The target is a DUF3846 domain-containing protein from Microbacterium sorbitolivorans.

Target sequence: MIRGIVIPTAMEVPPRRFDASQPDAVRQAVGGLMEAIDLPKLGITMYVNESGFVERLPLNRRATWLLWQQVPSAWDRTYLVGDVALVGLTDDEGEDTSLPLVFEELVLGTHLLRVESRYEDNLSWWWNDETYDNYWEALRQAITKQALSPERCETRVAAAPTEATSPN

Starting nanobody, numbered sequentially like the target: EVQLVESGGGLVQPGGSLRLSCTTSTSLSSFTTLGWYRQAPGKQRELVASIPPLLDILYADSMKGRFTISRDNARNTVFLEMNNLTTEDTAVYYCNARRLVSSFGVEDYWGQGTQVTVSS

Predicted complex (target, then binder):
Amino acid sequence: MIRGIVIPTAMEVPPRRFDASQPDAVRQAVGGLMEAIDLPKLGITMYVNESGFVERLPLNRRATWLLWQQVPSAWDRTYLVGDVALVGLTDDEGEDTSLPLVFEELVLGTHLLRVESRYEDNLSWWWNDETYDNYWEALRQAITKQALSPERCETRVAAAPTEATSPN
Amino acid sequence: EVQLVESGGGLVQPGGSLRLSCTTSTSLSSFTTLGWYRQAPGKQRELVASIPPLLDILYADSMKGRFTISRDNARNTVFLEMNNLTTEDTAVYYCNARRLVSSFGVEDYWGQGTQVTVSS
């Protein structure tokens, strides 16, 4: 069993788990031949329909937000369309792996979440007191912060809570 | 061909208000992003406000609460309402629109700009 999730284009439809080890599972999830986009800081690969723009598939807001957070040069330049399948990075033999448990728990779990940020010269993560109970809302706020920052700003979504107060 | 024409600039006293307009030659729905930028003499062009396709309206921090971006789709017009102006708001204001042309490509369109001068 290879644990993955599908992010549908419709925002009211929650991401769903799927087993990426089943025959043609990823191809069926994305609806055709697929293109892989690695997001190594998250430890995941996104699969998208390689013909999705030509087929006029709808924009995938949540998957596009992930892309923009992880690949800032894609901000408002690259948009993902169609349903998107997430799995772990491929191993040394080119096989798909399961989603990292930390990522899966952030997306599908019930934790309070926070947005952490750092600027390119700083090794320390900073956050304020704002928390979110939805991964995609936290991610949307993270991208907004990256888009408005005058300096290169890296963000991540993390579990809030049992951690101490903001380090500022 | 896409054309953007700004209007509504001028001379205004500190504390005053202006409303900028940007009329586009094509439907506003054909663009993914609509926005206003400004450039003061000797400075780089900077974001003022943006209506992005996948996020809430963005305002640069110094404009929050004073400036409002809006759109009228029926008239193909984007507006910038500017209130409580200061001399630091003196700049050429540019309308911007972006259109998605492929999954990996956008086209940017710019107007010629309209001058806003805030002076006693």

All structures and binding effects described here are predicted by computation, not measured in a laboratory.

## Candidate 1

Q: In the binder's CDR2, L54 lies against target R61, T64, W68 and Y79, with backbone hydrogen bonds to R61 and W65. Binder L55 contacts target W65, W75, R140 and I143, and binder D56 forms a salt bridge with R140. What does L54G/L55Y/D56L do?

A: The calculation strongly disfavors it and finds no reliable pose. Lost packing, added bulk or the missing charge could each be responsible. The starting design remains the reference, the best so far.

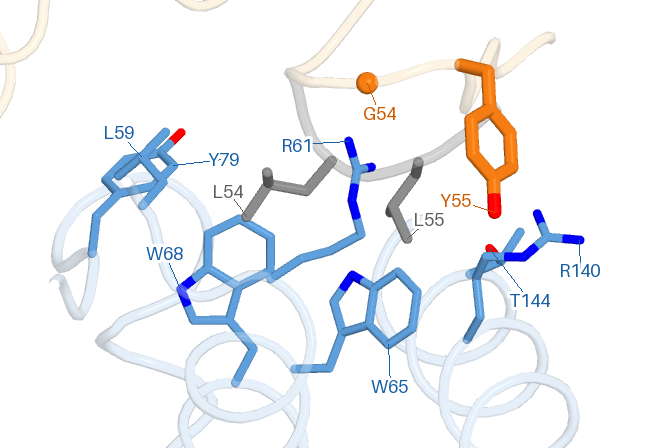
L54G and L55Y laid onto the earlier pose near target W65, W68 and R140, with old side chains gray, new ones orange and target residues blue. Each close-up shows one of several predicted models, with close polar atoms joined by dashes; only those that persist from model to model count as bonds in the text.

## Candidate 2

Q: What about L54R alone, replacing the leucine that rests on target R61, T64, W68 and Y79?

A: It comes out far behind in the prediction, with no dependable placement. A long, positive side chain probably suits neither the aromatic rings nor the like charge of R61.

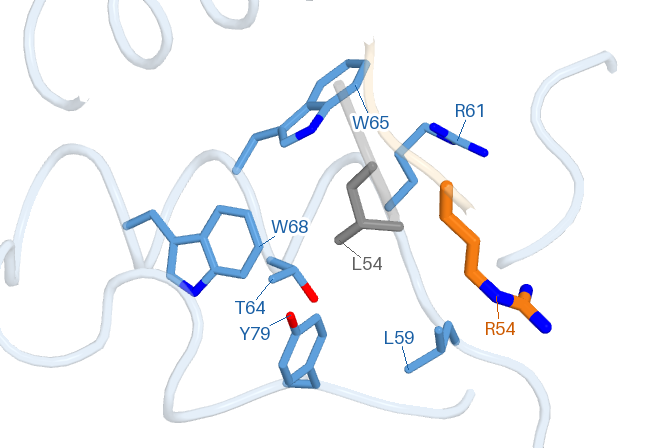
L54R laid onto the earlier pose among target R61, W65, W68 and Y79.

## Candidate 3

Q: L54I/V101L changes the same leucine and a CDR3 valine that grazes target F53. How does it fare?

A: It is a better predicted binder and becomes the reference. I54 keeps leucine's packing partners and adds target W65, retaining the backbone hydrogen bond to W65 but not to R61. L101 still only grazes F53, while binder S102 now rests against it. Isoleucine's shape may fit better, though the swaps are not tested separately.

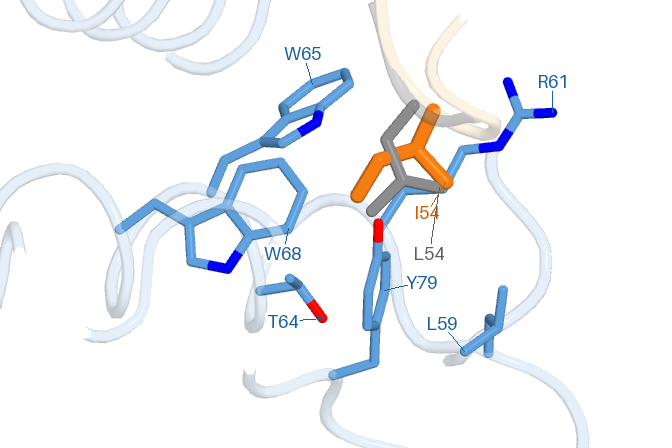
L54I beside target R61, T64, W65, W68 and Y79.

## Candidate 4

Q: Binder I54 nestles by target W65 and W68, D56 pairs with target R140, and S102 meets target F53. What follows from I54F/D56Q/S102H?

A: The combination is computed to be highly unfavorable, and its pose is uncertain. The larger rings may crowd their sites, and neutral glutamine cannot form a salt bridge.

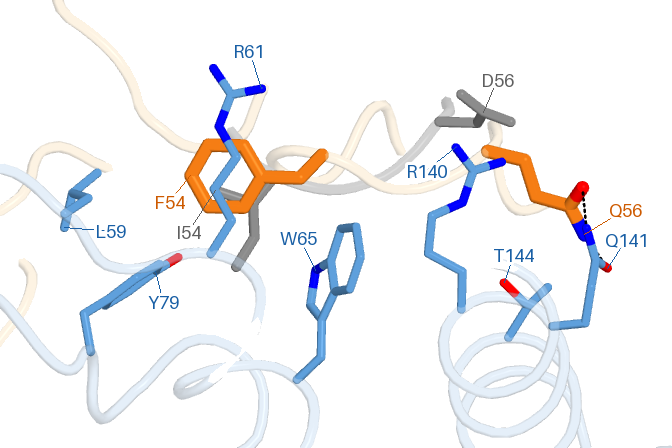
I54F and D56Q near target W65, Y79 and R140.

## Candidate 5

Q: T33 in CDR1 hydrogen-bonds to target D76, and I54 fills the site by target W65 and W68. How does T33N/I54V compare?

A: It is a much poorer predicted binder, lacking a trustworthy pose. Valine may leave the site underfilled, or asparagine may misplace the hydrogen bond.

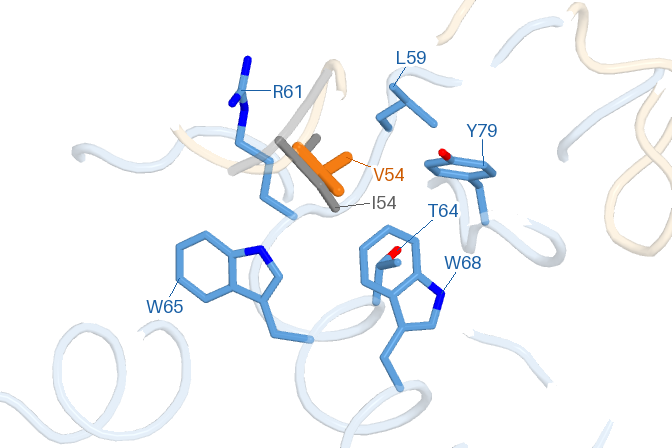
I54V among target R61, W65, W68 and Y79.

## Candidate 6

Q: D56R/V106D alters the binder's salt bridge partner for target R140 and a CDR3 valine lying against target R77. What is the result?

A: The pair is expected to reduce affinity sharply, and no convincing complex emerges. Repulsion between binder R56 and target R140 is plausible, but this candidate cannot separate the swaps.

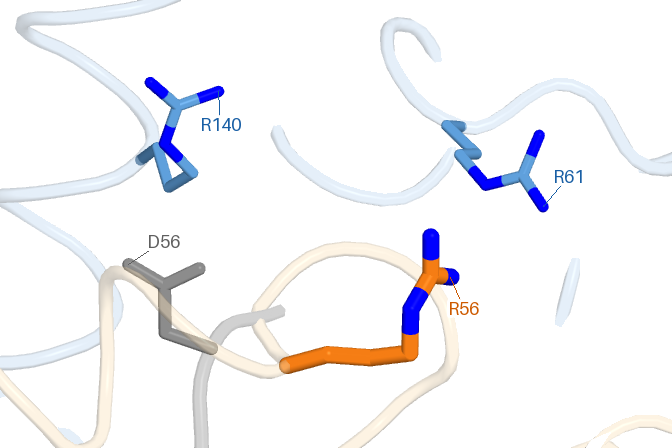
D56R near target R61 and R140.

## Candidate 7

Q: Y59 in CDR2 only brushes target L148. Does Y59M make a difference?

A: The calculation disfavors it heavily. M59 brushes L148 too, so the contacts do not explain the result.

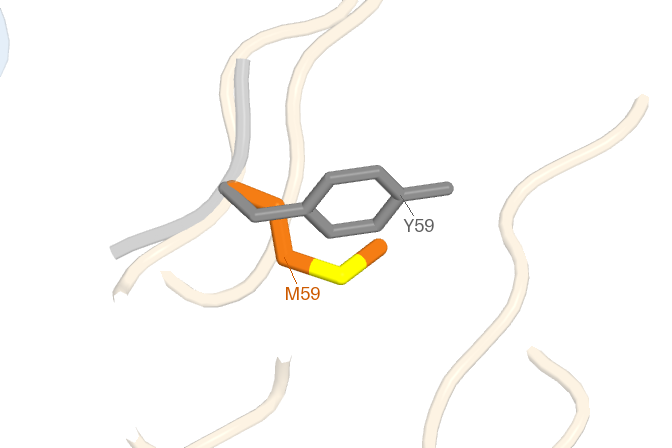
Y59M, with no target residue close enough to be drawn.

## Candidate 8

Q: F104 in CDR3 leans on target T78. What happens with F104W?

A: It comes out about level in the prediction, and the reference stands. Tryptophan also leans on T78, suggesting room for a larger ring but little reward for it.

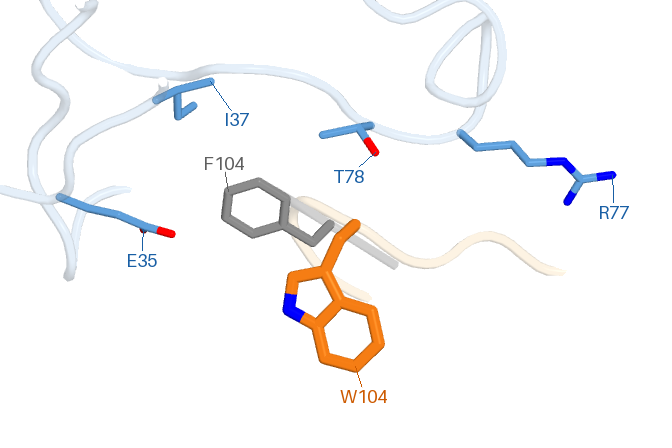
F104W near target E35, R77 and T78.

## Candidate 9

Q: What does V106D do by itself, where binder valine sits against target R77?

A: It falls far behind in the prediction, without a reliable pose. An acid beside arginine looks attractive, but this position probably needs nonpolar contact with the arginine's carbon chain, and target D76 may repel it. This swap could suffice to explain candidate 6.

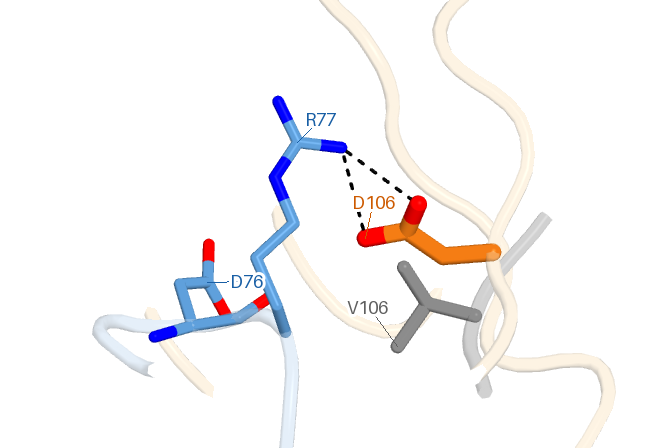
V106D beside target D76 and R77.

## Candidate 10

Q: Binder Y59 skims target L148, and S103 in CDR3 makes a backbone-to-backbone hydrogen bond with target Y79. Where does Y59G/S103P land?

A: It is computed to be very unfavorable, with its placement unresolved. Proline lacks a backbone NH and restricts the loop, which could break that bond. Losing Y59 may also matter, as it did in candidate 7.

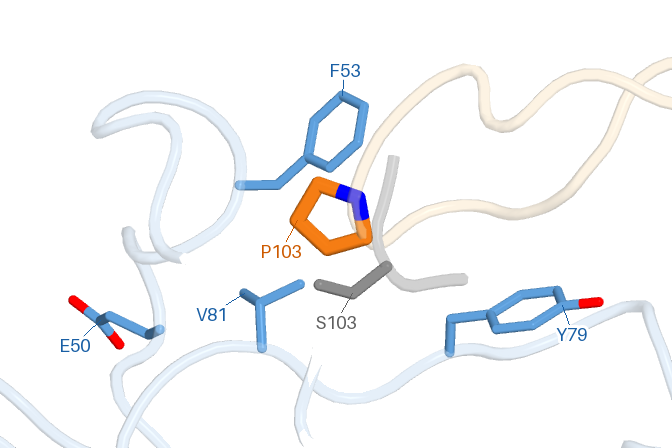
S103P laid onto the earlier pose near target F53 and Y79.

## Candidate 11

Q: I54L/D56R restores the starting leucine by target W65 and W68 and replaces the aspartate paired with target R140. What is predicted?

A: This is a far poorer predicted binder, with no credible pose. Leucine was accommodated in the starting design, so the likelier cause is binder R56, which turns attraction to R140 into repulsion.

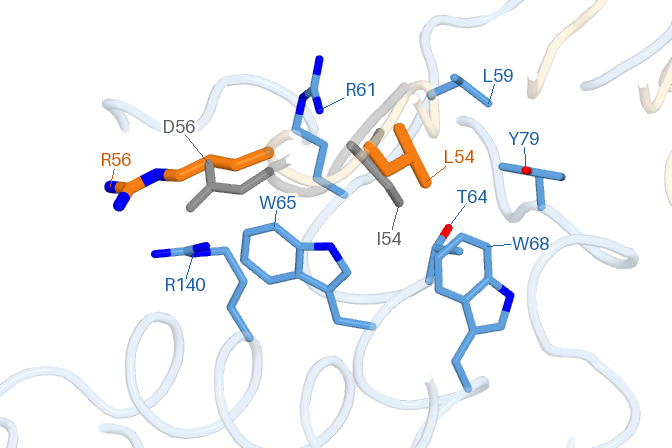
I54L and D56R near target W65, W68 and R140.

## Candidate 12

Q: D108 in CDR3 forms a salt bridge with target R77. How does D108K perform?

A: A large drop in affinity is expected, and the pose becomes uncertain. Lysine removes the bridge and probably adds repulsion where binder R98 already sits close to R77.

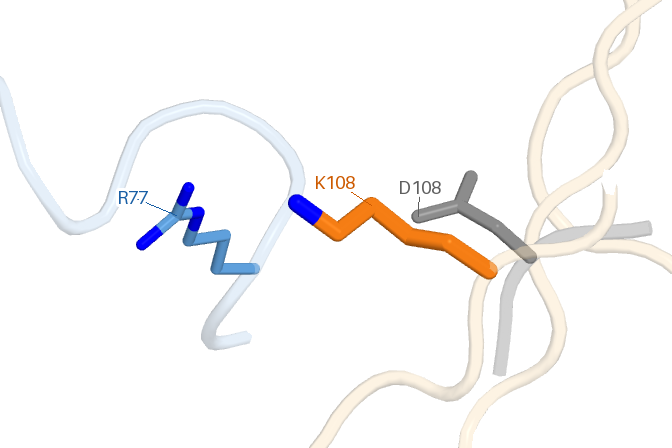
D108K beside target R77.

## Candidate 13

Q: Binder S103 holds target Y79 through its backbone. What comes of S103M?

A: The calculation favors it, making it the new reference. Methionine preserves the hydrogen bond and reaches target V48 and L80. Its flexible, nonpolar side chain apparently covers a hydrophobic patch that serine is too short to use.

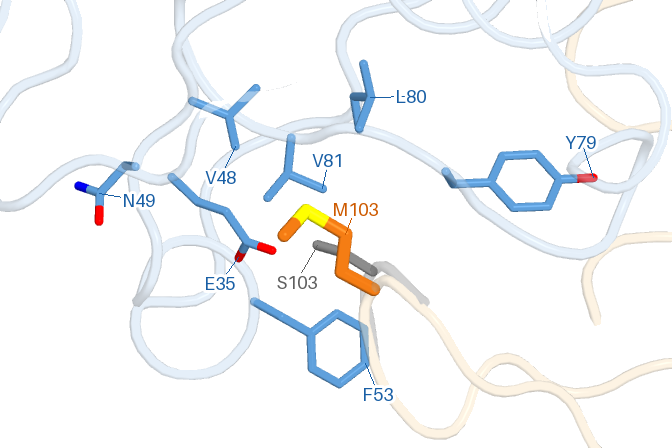
S103M among target V48, Y79 and L80.

## Candidate 14

Q: P53 in CDR2 rests on target Y79, binder F104 now contacts target E35 and T78, and binder V106 meets target R77. What is the effect of P53K/F104W/V106I?

A: It comes out ahead in the prediction and takes over as the reference. K53 only grazes target L59 and R61, W104 lightly touches R77 and T78, and I106 maintains the packing against R77. Binder T32 gains contact with target Y79, while binder L55 loses one with target W68. These mixed changes do not clearly explain the gain, and no single swap can be credited.

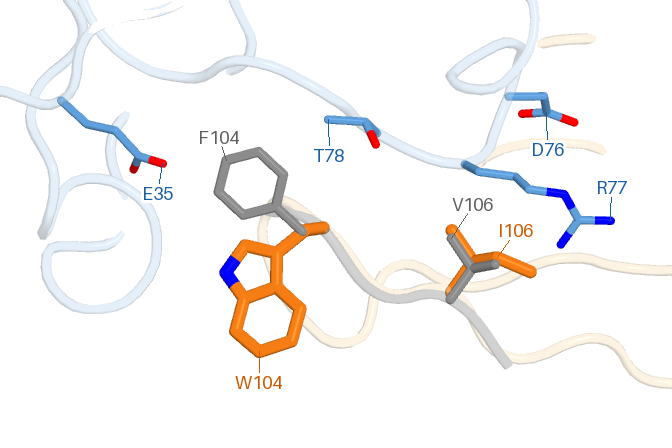
F104W and V106I near target E35, R77 and T78.

## Candidate 15

Q: Binder M103 shares a backbone hydrogen bond with target Y79, and binder I106 lies along target R77. How does M103F/I106W compare?

A: It is strongly disfavored by the calculation. F103 contacts target E35, V48, F53 and L80 but loses the bond to Y79, while W106 stays against R77. The bulky rings may displace the loop, at a cost the added packing cannot repay.

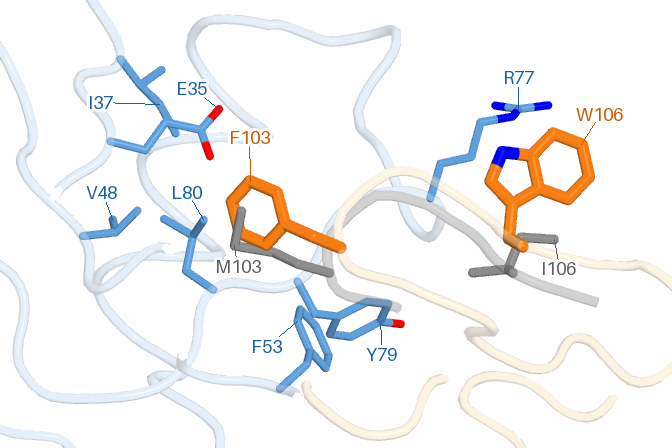
M103F and I106W near target V48, F53, R77 and Y79.

## Candidate 16

Q: Binder T33 hydrogen-bonds to target D76, I54 sits by target W65 and W68, and L101 skims target F53. What does T33S/I54T/L101P bring?

A: It trails far behind in the prediction, with no dependable pose. Threonine may be too small and polar at 54, proline may distort CDR3, and serine may hold D76 less firmly, but their effects cannot be separated.

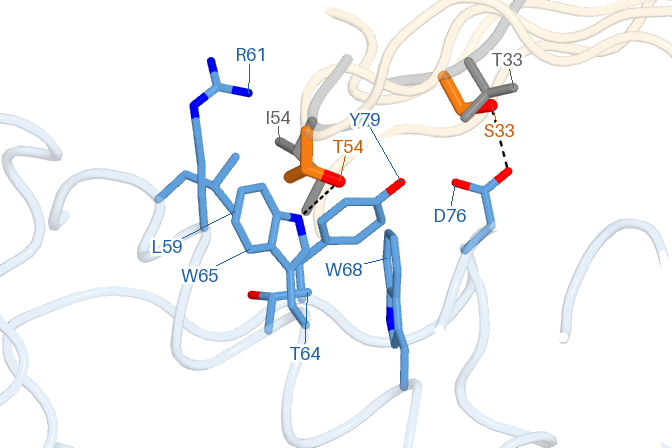
I54T and T33S near target W65, W68 and D76.

## What the predictions favor

The best design is candidate 14, carrying P53K/L54I/V101L/S103M/F104W/V106I. It is a far better predicted binder than the start, and its interface is modelled with confidence.

Final sequence: EVQLVESGGGLVQPGGSLRLSCTTSTSLSSFTTLGWYRQAPGKQRELVASIPKILDILYADSMKGRFTISRDNARNTVFLEMNNLTTEDTAVYYCNARRLLSMWGIEDYWGQGTQVTVSS

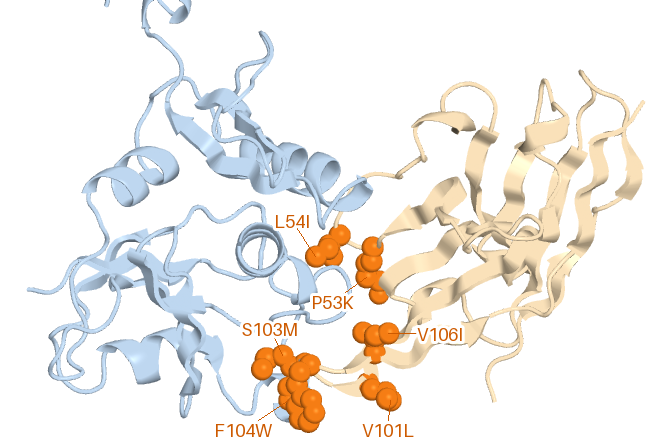
The final complex, with the target pale blue, the binder pale orange and side chains that differ from the start as orange spheres.

In CDR2, the predictions favor a medium-sized aliphatic side chain, isoleucine or leucine, at 54 against target R61, T64, W65, W68 and Y79. Binder L55 and L58 cover target W75, and an acid at 56 pairs with target R140. Binder T33 and R98 engage target D76, while T32 meets target Y79.

In CDR3, binder L100 and S102 cover target F53. Position 103 needs its backbone bond to target Y79, with methionine the best side chain tried. Position 106 suits valine or isoleucine against target R77, and 104 accepts phenylalanine or tryptophan. Binder Y59 and D108 are worth keeping, although neither makes a prominent contact in the final model.

The calculation disfavors arginine at 54, aspartate at 106, lysine at 108, methionine at 59 and, very probably, arginine at 56. Smaller or aromatic residues at 54, prolines at 101 or 103, and large rings at 103 and 106 also warrant caution, though they were tried only alongside other swaps.